The target is the chemotaxis protein CheY: MYRLMIVDDSMIIRNRISRTTEEQFSVVCMAKNGKEAIDLCKKYQPDIVTIDLTMPEMDGIETIPKLLEVHPSVQILVVSALNDEATGLEALELGASGFLTKPFTENGLLKALNEIVEFIEEED

The starting nanobody is: QLQLVESGGGLVQAGGSMRLSCAASRNSNINQMGWHRQAPGKQRELVAKIIGSTTYYADSVKGRFTISRDNTKNTVYLQMNSLKVEDTAVYYCAARLLWKISLYWGQGTQVTVSS

The two are predicted to dock like this:
């Protein structure tokens, strides 16, 4: 079962993502900001990280390369507001694996995560 | 279609050095390039990658391997120093285009480190 870390400053969103994903993923940690996310990513080495770009202290953009530094194989799903398209492009350029707009449906979240899983499992 | 061609593999004694090269058929929209390896009976694993100008390494190769990219030649290199028998594997070049999640893969080049 793939190991998931959830990064969002909203406890409501973290809990919603955790409940939506618990049958398919092991939620190994949650972070409320980028500084926590880096520390926990180093400690827990998750397969996939969901990260909100609009966190107030360290924005998600600055966190992406730092996650990759402590865990180069990590796959990062960016979660962003609809009007944040330029920031989403920048996140992908820095190494994020996918992008999901807010608001999101539970099926949309699972679809985005499953696309990343298919990439991880892709072998030739 | 993007094509990747590896070269530079072969047989080397432990403690030795080797440089791998990978040429891409085009440069447009390549967001990241890197190297993965697959040892016999193991799953393919990331060795190193470069995204823009930033390099990332697996813990097992940090300090020994260096990835670099020549954007003018669409080529990525892996300099492997202080080689160990455990580094024996088929090494695959990989590239990702911007806006694509999937990797394009080379055919692989064998690296064999003898004791």
């Amino acid at each position: 079962m793939y190991r998931l870390m959830i990064v969002d400053d909203s406890m409501i969103i973290r809990n919603r993502i955790s409940r939506t994903t618990e049958e398919q993923f092991s939620v190994v940690c949650m972070a409320k900001n980028g500084k926590e996310a880096i520390d926990l990513c180093k400690k827990y080495q998750p397969d996939i990280v969901t990260i909100d770009l609009t966190m107030p202290e360290m924005d998600g953009i600055e966190t992406i390369p730092k996650l990759l530094e402590v865990h180069p194989s990590v796959q990062i799903l960016v979660v962003s507001a609809l009007n944040d398209e330029a920031t989403g492009l920048e996140a992908l350029e820095l190494g994020a694996s996918g992008f999901l707009t807010k608001p999101f449906t539970e099926n949309g979240l699972l679809k985005a995560l499953n696309e990343i899983v298919e990439f991880i499992e892709e072998e030739d | 279609q993007l094509q990747l061609v590896e070269s530079g593999g072969g047989l080397v004694q432990a403690g030795g050095s080797m440089r791998l090269s990978c040429a891409a058929s085009r440069n447009s929209n390549i967001n990241q390039m890197g190297w993965h390896r697959q040892a016999p009976g193991k799953q393919r694993e990331l060795v190193a990658k470069i995204i823009g100008s930033t390099t990332y390494y697996a813990d097992s190769v940090k300090g020994r391997f260096t990835i670099s990219r020549d954007n003018t030649k669409n080529t990525v290199y892996l300099q492997m120093n202080s080689l160990k028998v455990e580094d024996t594997a088929v090494y695959y070049c990989a590239a990702r285009l911007l806006w694509k999640i999937s990797l394009y893969w080379g055919q692989g080049t064998q690296v064999t480190v003898s004791s």

Nothing here is measured in a laboratory: the structures are predicted, and each effect is judged from the modelled interface.

The first mutant carries W99→F in the binder's CDR3 (numbering is sequential along each chain) and gives a predicted gain. Both rings lie against target L89 and L92, so the contacts do not explain the advantage of the smaller one. This mutant becomes the incumbent, the design on which further substitutions are made.

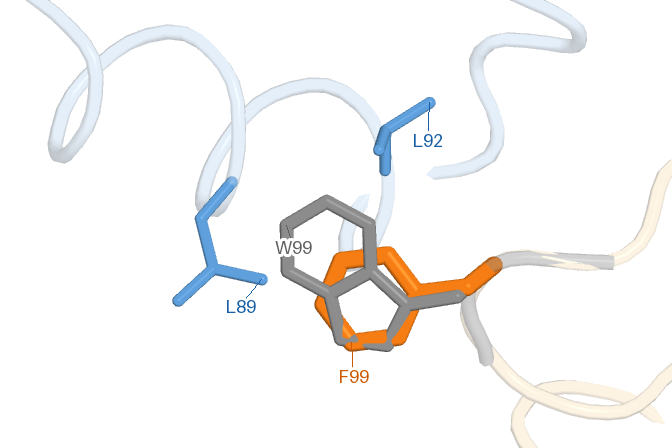
W99→F beside target L89 and L92, with the old side chain gray, the new one orange and target residues blue. Each close-up shows one of several predicted models, with close polar atoms joined by dashes; the text goes by what most predictions agree on, which may be fewer bonds.

Combining the reversal F99→W with L103→G, also in CDR3, has a positive predicted effect. Glycine keeps little of the leucine's contact with target F119, and the binder shifts. W99 now reaches target G88, binder Q32 hydrogen-bonds to the backbone of target G95 and A96, and binder R44 to that of E122, while some contacts with target E93 and L94 lapse. This new incumbent differs from the start only by L103→G, so removing that side chain plausibly permits a better seating.

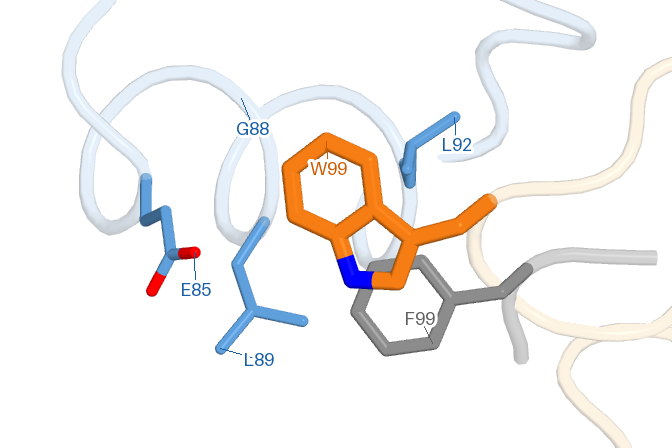
F99→W with target E85, G88, L89 and L92.

With N31→I in CDR1 and L98→K in CDR3, predicted binding is weaker. Position 31 trades a hydrogen bond to the backbone of target L92 for nonpolar contact, while position 98 keeps target L89 but loses L92. A charged side chain may suit these leucines poorly, although this mutant cannot separate the two substitutions.

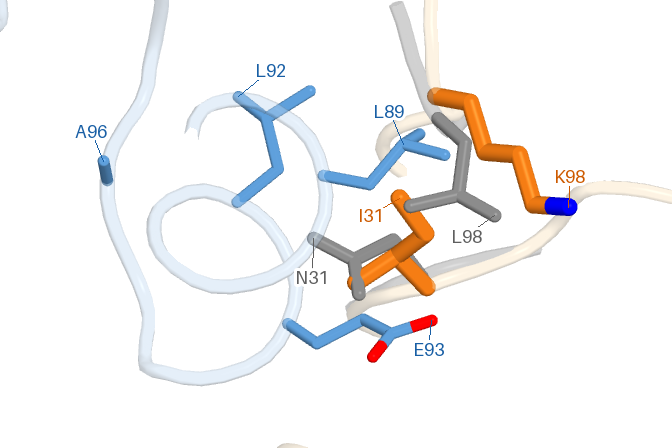
L98→K and N31→I near target L89, L92, E93 and A96.

The mutant bearing N31→D, Y56→N and I101→Y shows a large predicted loss and cannot be placed reliably on the target. In the incumbent, Y56 of CDR2 covers target L68, E69 and P72, and I101 of CDR3 sits among target G98, A112, E115 and I116. Shrinking the first, enlarging the second or adding charge at position 31 could each contribute.

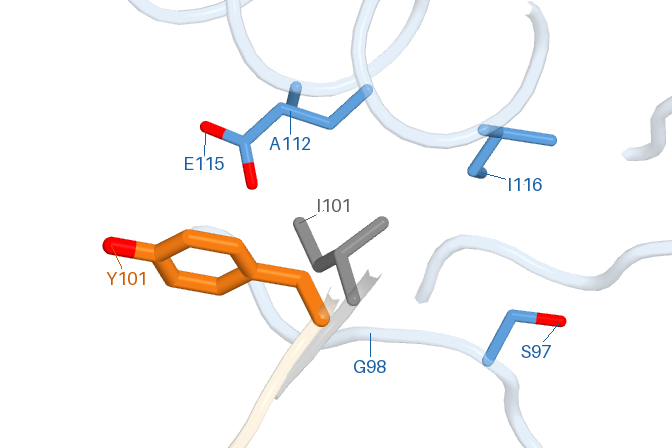
I101→Y, laid onto the incumbent's pose, among target G98, A112, E115 and I116.

Predicted binding is much weaker when L97→E accompanies L98→K. Neither side chain at binder position 97 makes lasting contact with the target. K98 leaves target L89 and L92 for a salt bridge with E93, and such an ion pair may be poor compensation for lost hydrophobic contact.

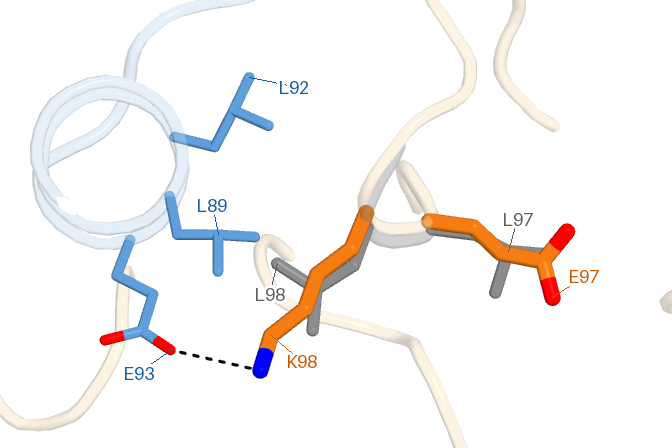
L98→K and L97→E with target L89, L92 and E93.

Pairing N31→I with K100→V in CDR3 leaves predicted binding essentially unchanged, and the incumbent stays. I31 again exchanges a hydrogen bond for nonpolar contact with target L92, and position 100 gives up only a glancing contact with target S97. Unless their effects cancel, both substitutions are tolerated, which points to L98→K in the earlier loss with N31→I.

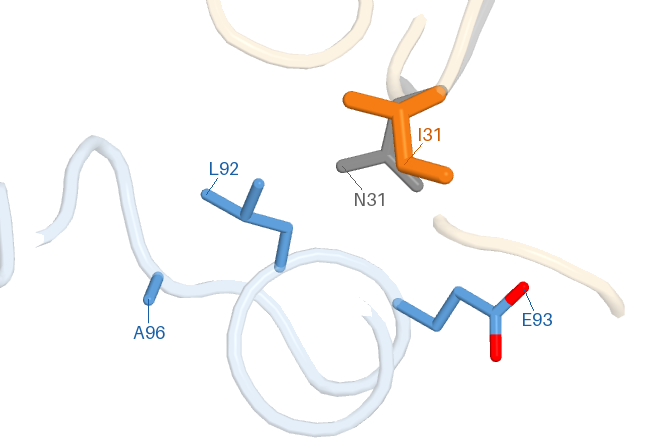
N31→I beside target L92, E93 and A96.

For N31→D, Y57→D and I101→L together, the predicted effect is strongly negative, and no dependable binding geometry emerges. Binder Y57, in CDR2, only grazes target P72 in the incumbent. The new aspartates may be unwelcome near a glutamate-rich surface, or leucine may branch in the wrong place for the site I101 occupies.

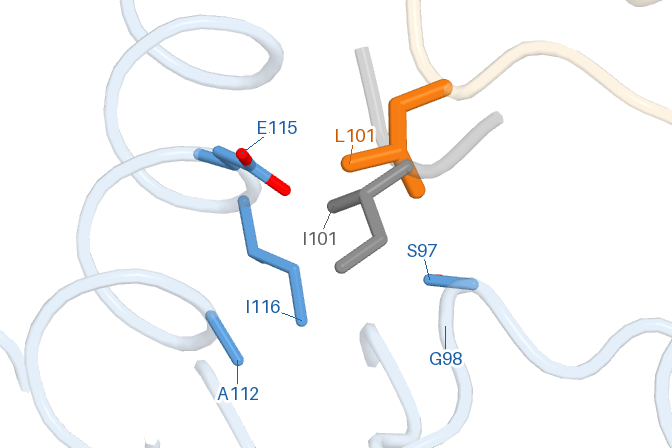
I101→L among target G98, A112, E115 and I116.

A large predicted loss follows from L98→K with K100→V. Position 100 remains marginal, whereas K98 retains target L89 and forms a salt bridge with E93 but loses L92. Every mutant containing K98 has lost that contact and fared worse, suggesting that this position needs a nonpolar side chain.

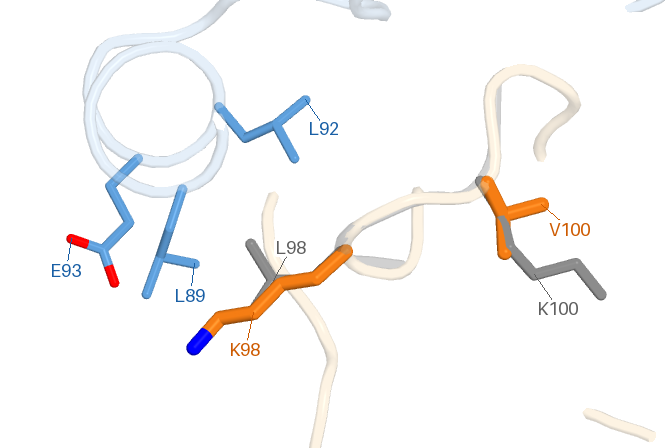
L98→K and K100→V with target L89, L92 and E93.

The combination of N31→I, L97→E and L98→V yields a predicted gain. V98 touches only target L89, I31 rests against L92, and E97 has no stable partner on the target. Binder Q32 moves a hydrogen bond from the backbone of target G95 to that of L92. Contact between position 98 and target L92 is thus dispensable here, so lysine's charge or length is the likelier fault in the earlier mutants. No single substitution can be credited, and all three pass into the new incumbent.

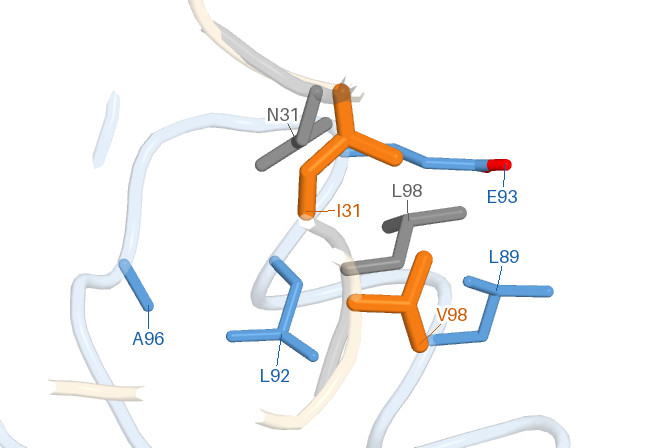
L98→V and N31→I near target L89, L92, E93 and A96.

On its own, I101→V makes predicted binding much weaker. Valine still meets target E115 and I116 but no longer reaches G98 or A112, and binder Q32 loses its hydrogen bond to target L92. Because the side chain is only one carbon smaller, complete filling of this largely nonpolar recess appears to matter greatly.

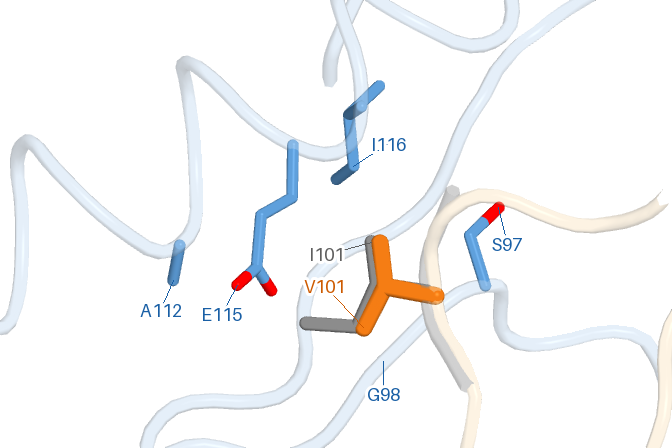
I101→V among target G98, A112, E115 and I116.

The next mutant joins Y56→F, R96→I and I101→V, with a strongly negative predicted effect and no trustworthy placement. In the incumbent, R96 of CDR3 hydrogen-bonds to target Q75 and lies along S97 and F119; an isoleucine side chain cannot supply that bond. Since I101→V is already damaging alone, the cost of the other substitutions remains unknown.

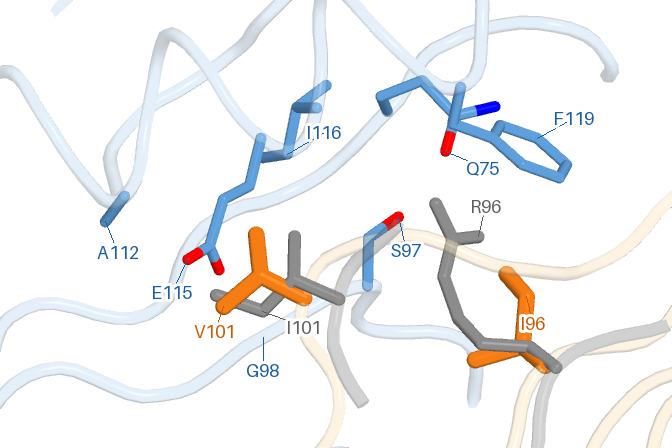
I101→V and R96→I with target Q75, S97, A112, I116 and F119.

Introducing I51→F, I101→A and S102→A brings a large predicted loss and leaves the binder's position uncertain. The incumbent's I51, in CDR2, contacts target E93 and G95, and its S102 contacts target E115. Alanine at 101 presumably fills the recess even less well than valine, though the other changes may add to the damage.

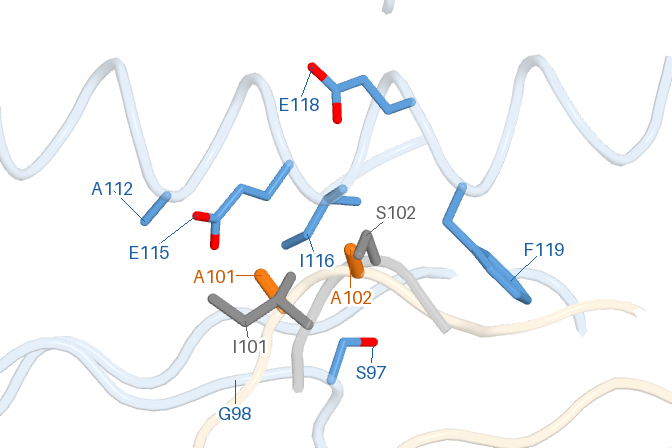
I101→A and S102→A near target G98, A112, E115 and I116.

The single substitution Q32→E in CDR1 leaves predicted binding much weaker. Glutamine hydrogen-bonds to the backbone of target L92 and A96 and touches G95, whereas glutamate holds none of these contacts. The two are nearly identical in shape, so the likely cause is chemical: an amide can donate hydrogen bonds to backbone carbonyls, and a carboxylate cannot.

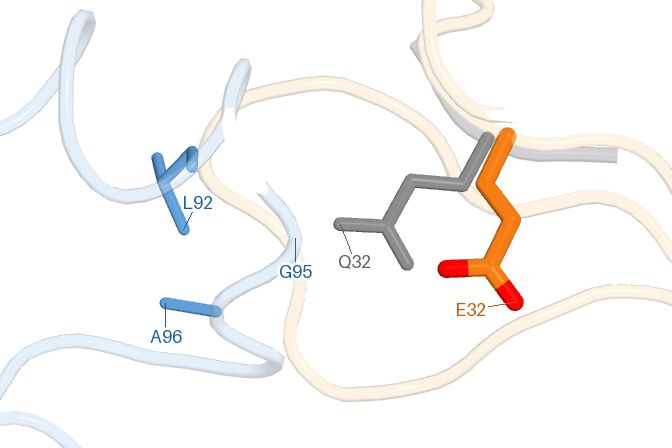
Q32→E beside target L92, G95 and A96.

At the base of the binder's CDR3, A95→Y has a negative predicted effect. Neither residue engages the target consistently, so the contacts offer no explanation. The bulky ring might disturb the conformation of the loop.

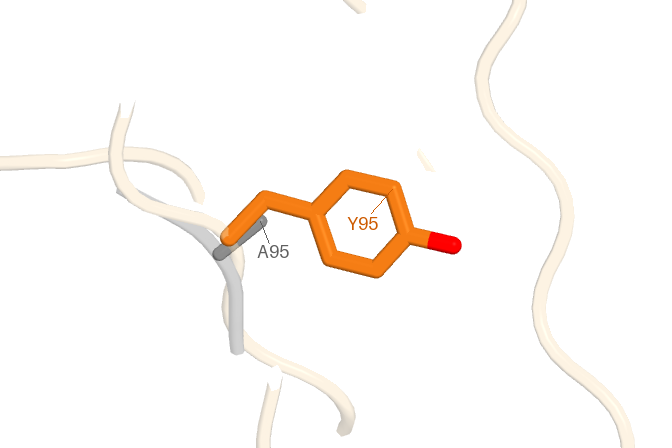
A95→Y, with no target residue close enough to be drawn.

Together, I31→Y and Y56→S produce a large predicted loss, without a reliable model of the complex. Tyrosine may crowd target L92, and serine is probably too small to span target L68, E69 and P72. Both mutants that remove the ring at binder position 56 fare badly, but neither changes it alone.

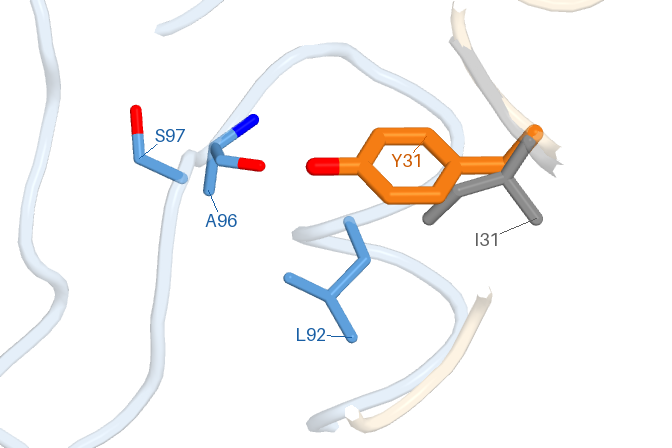
I31→Y, laid onto the incumbent's pose, with target L92, A96 and S97.

With K49→S, R96→L and G103→S, predicted binding is far weaker, and the binder again finds no well-defined position. The substitutions remove the side chains that hydrogen-bond to the backbone of target P72 (K49, in CDR2) and to target Q75 (R96), and add a small one near target F119. Any of these could be responsible.

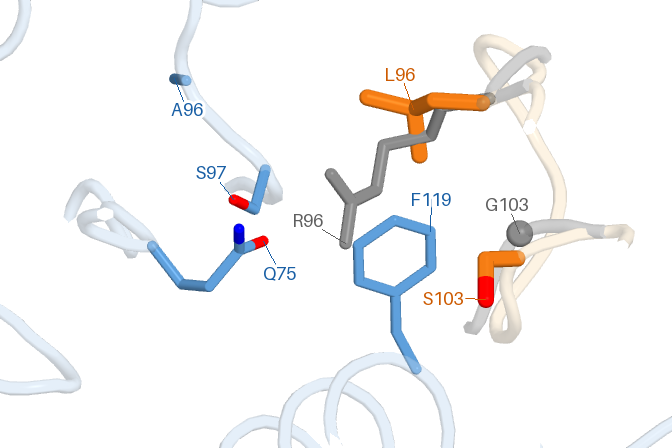
R96→L and G103→S, laid onto the incumbent's pose, with target Q75, S97 and F119.

The best design overall carries N31→I, L97→E, L98→V and L103→G, and its predicted binding is much stronger than that of the start: QLQLVESGGGLVQAGGSMRLSCAASRNSNIIQMGWHRQAPGKQRELVAKIIGSTTYYADSVKGRFTISRDNTKNTVYLQMNSLKVEDTAVYYCAAREVWKISGYWGQGTQVTVSS

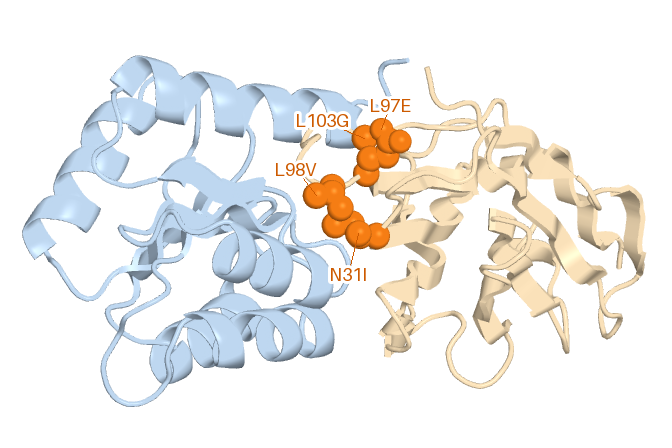
The final complex, with the target pale blue, the binder pale orange and the side chains that differ from the start as orange spheres.

Against CheY, the predictions most clearly favor two binder residues, each tested by a single substitution: isoleucine at 101, filling the recess formed by target G98, A112, E115 and I116, and glutamine at 32, bonding to the backbone of target L92 and A96. They also favor glycine at 103, which seems to let the binder settle, and nonpolar side chains over target L89 and L92, supplied by I31, V98 and W99. Less directly, they support keeping an aromatic ring at 56 against target L68, E69 and P72, and the long hydrogen-bond donors K49 and R96 for target P72 and Q75.

The predictions argue against shortening the binder's side chain at 101, placing a carboxylate at 32 or adding bulk at 95, and, from combined substitutions only, against aspartate at 31 and lysine at 98. Although this face of the target is rich in glutamate, a salt bridge from position 98 appears to be no replacement for a nonpolar fit.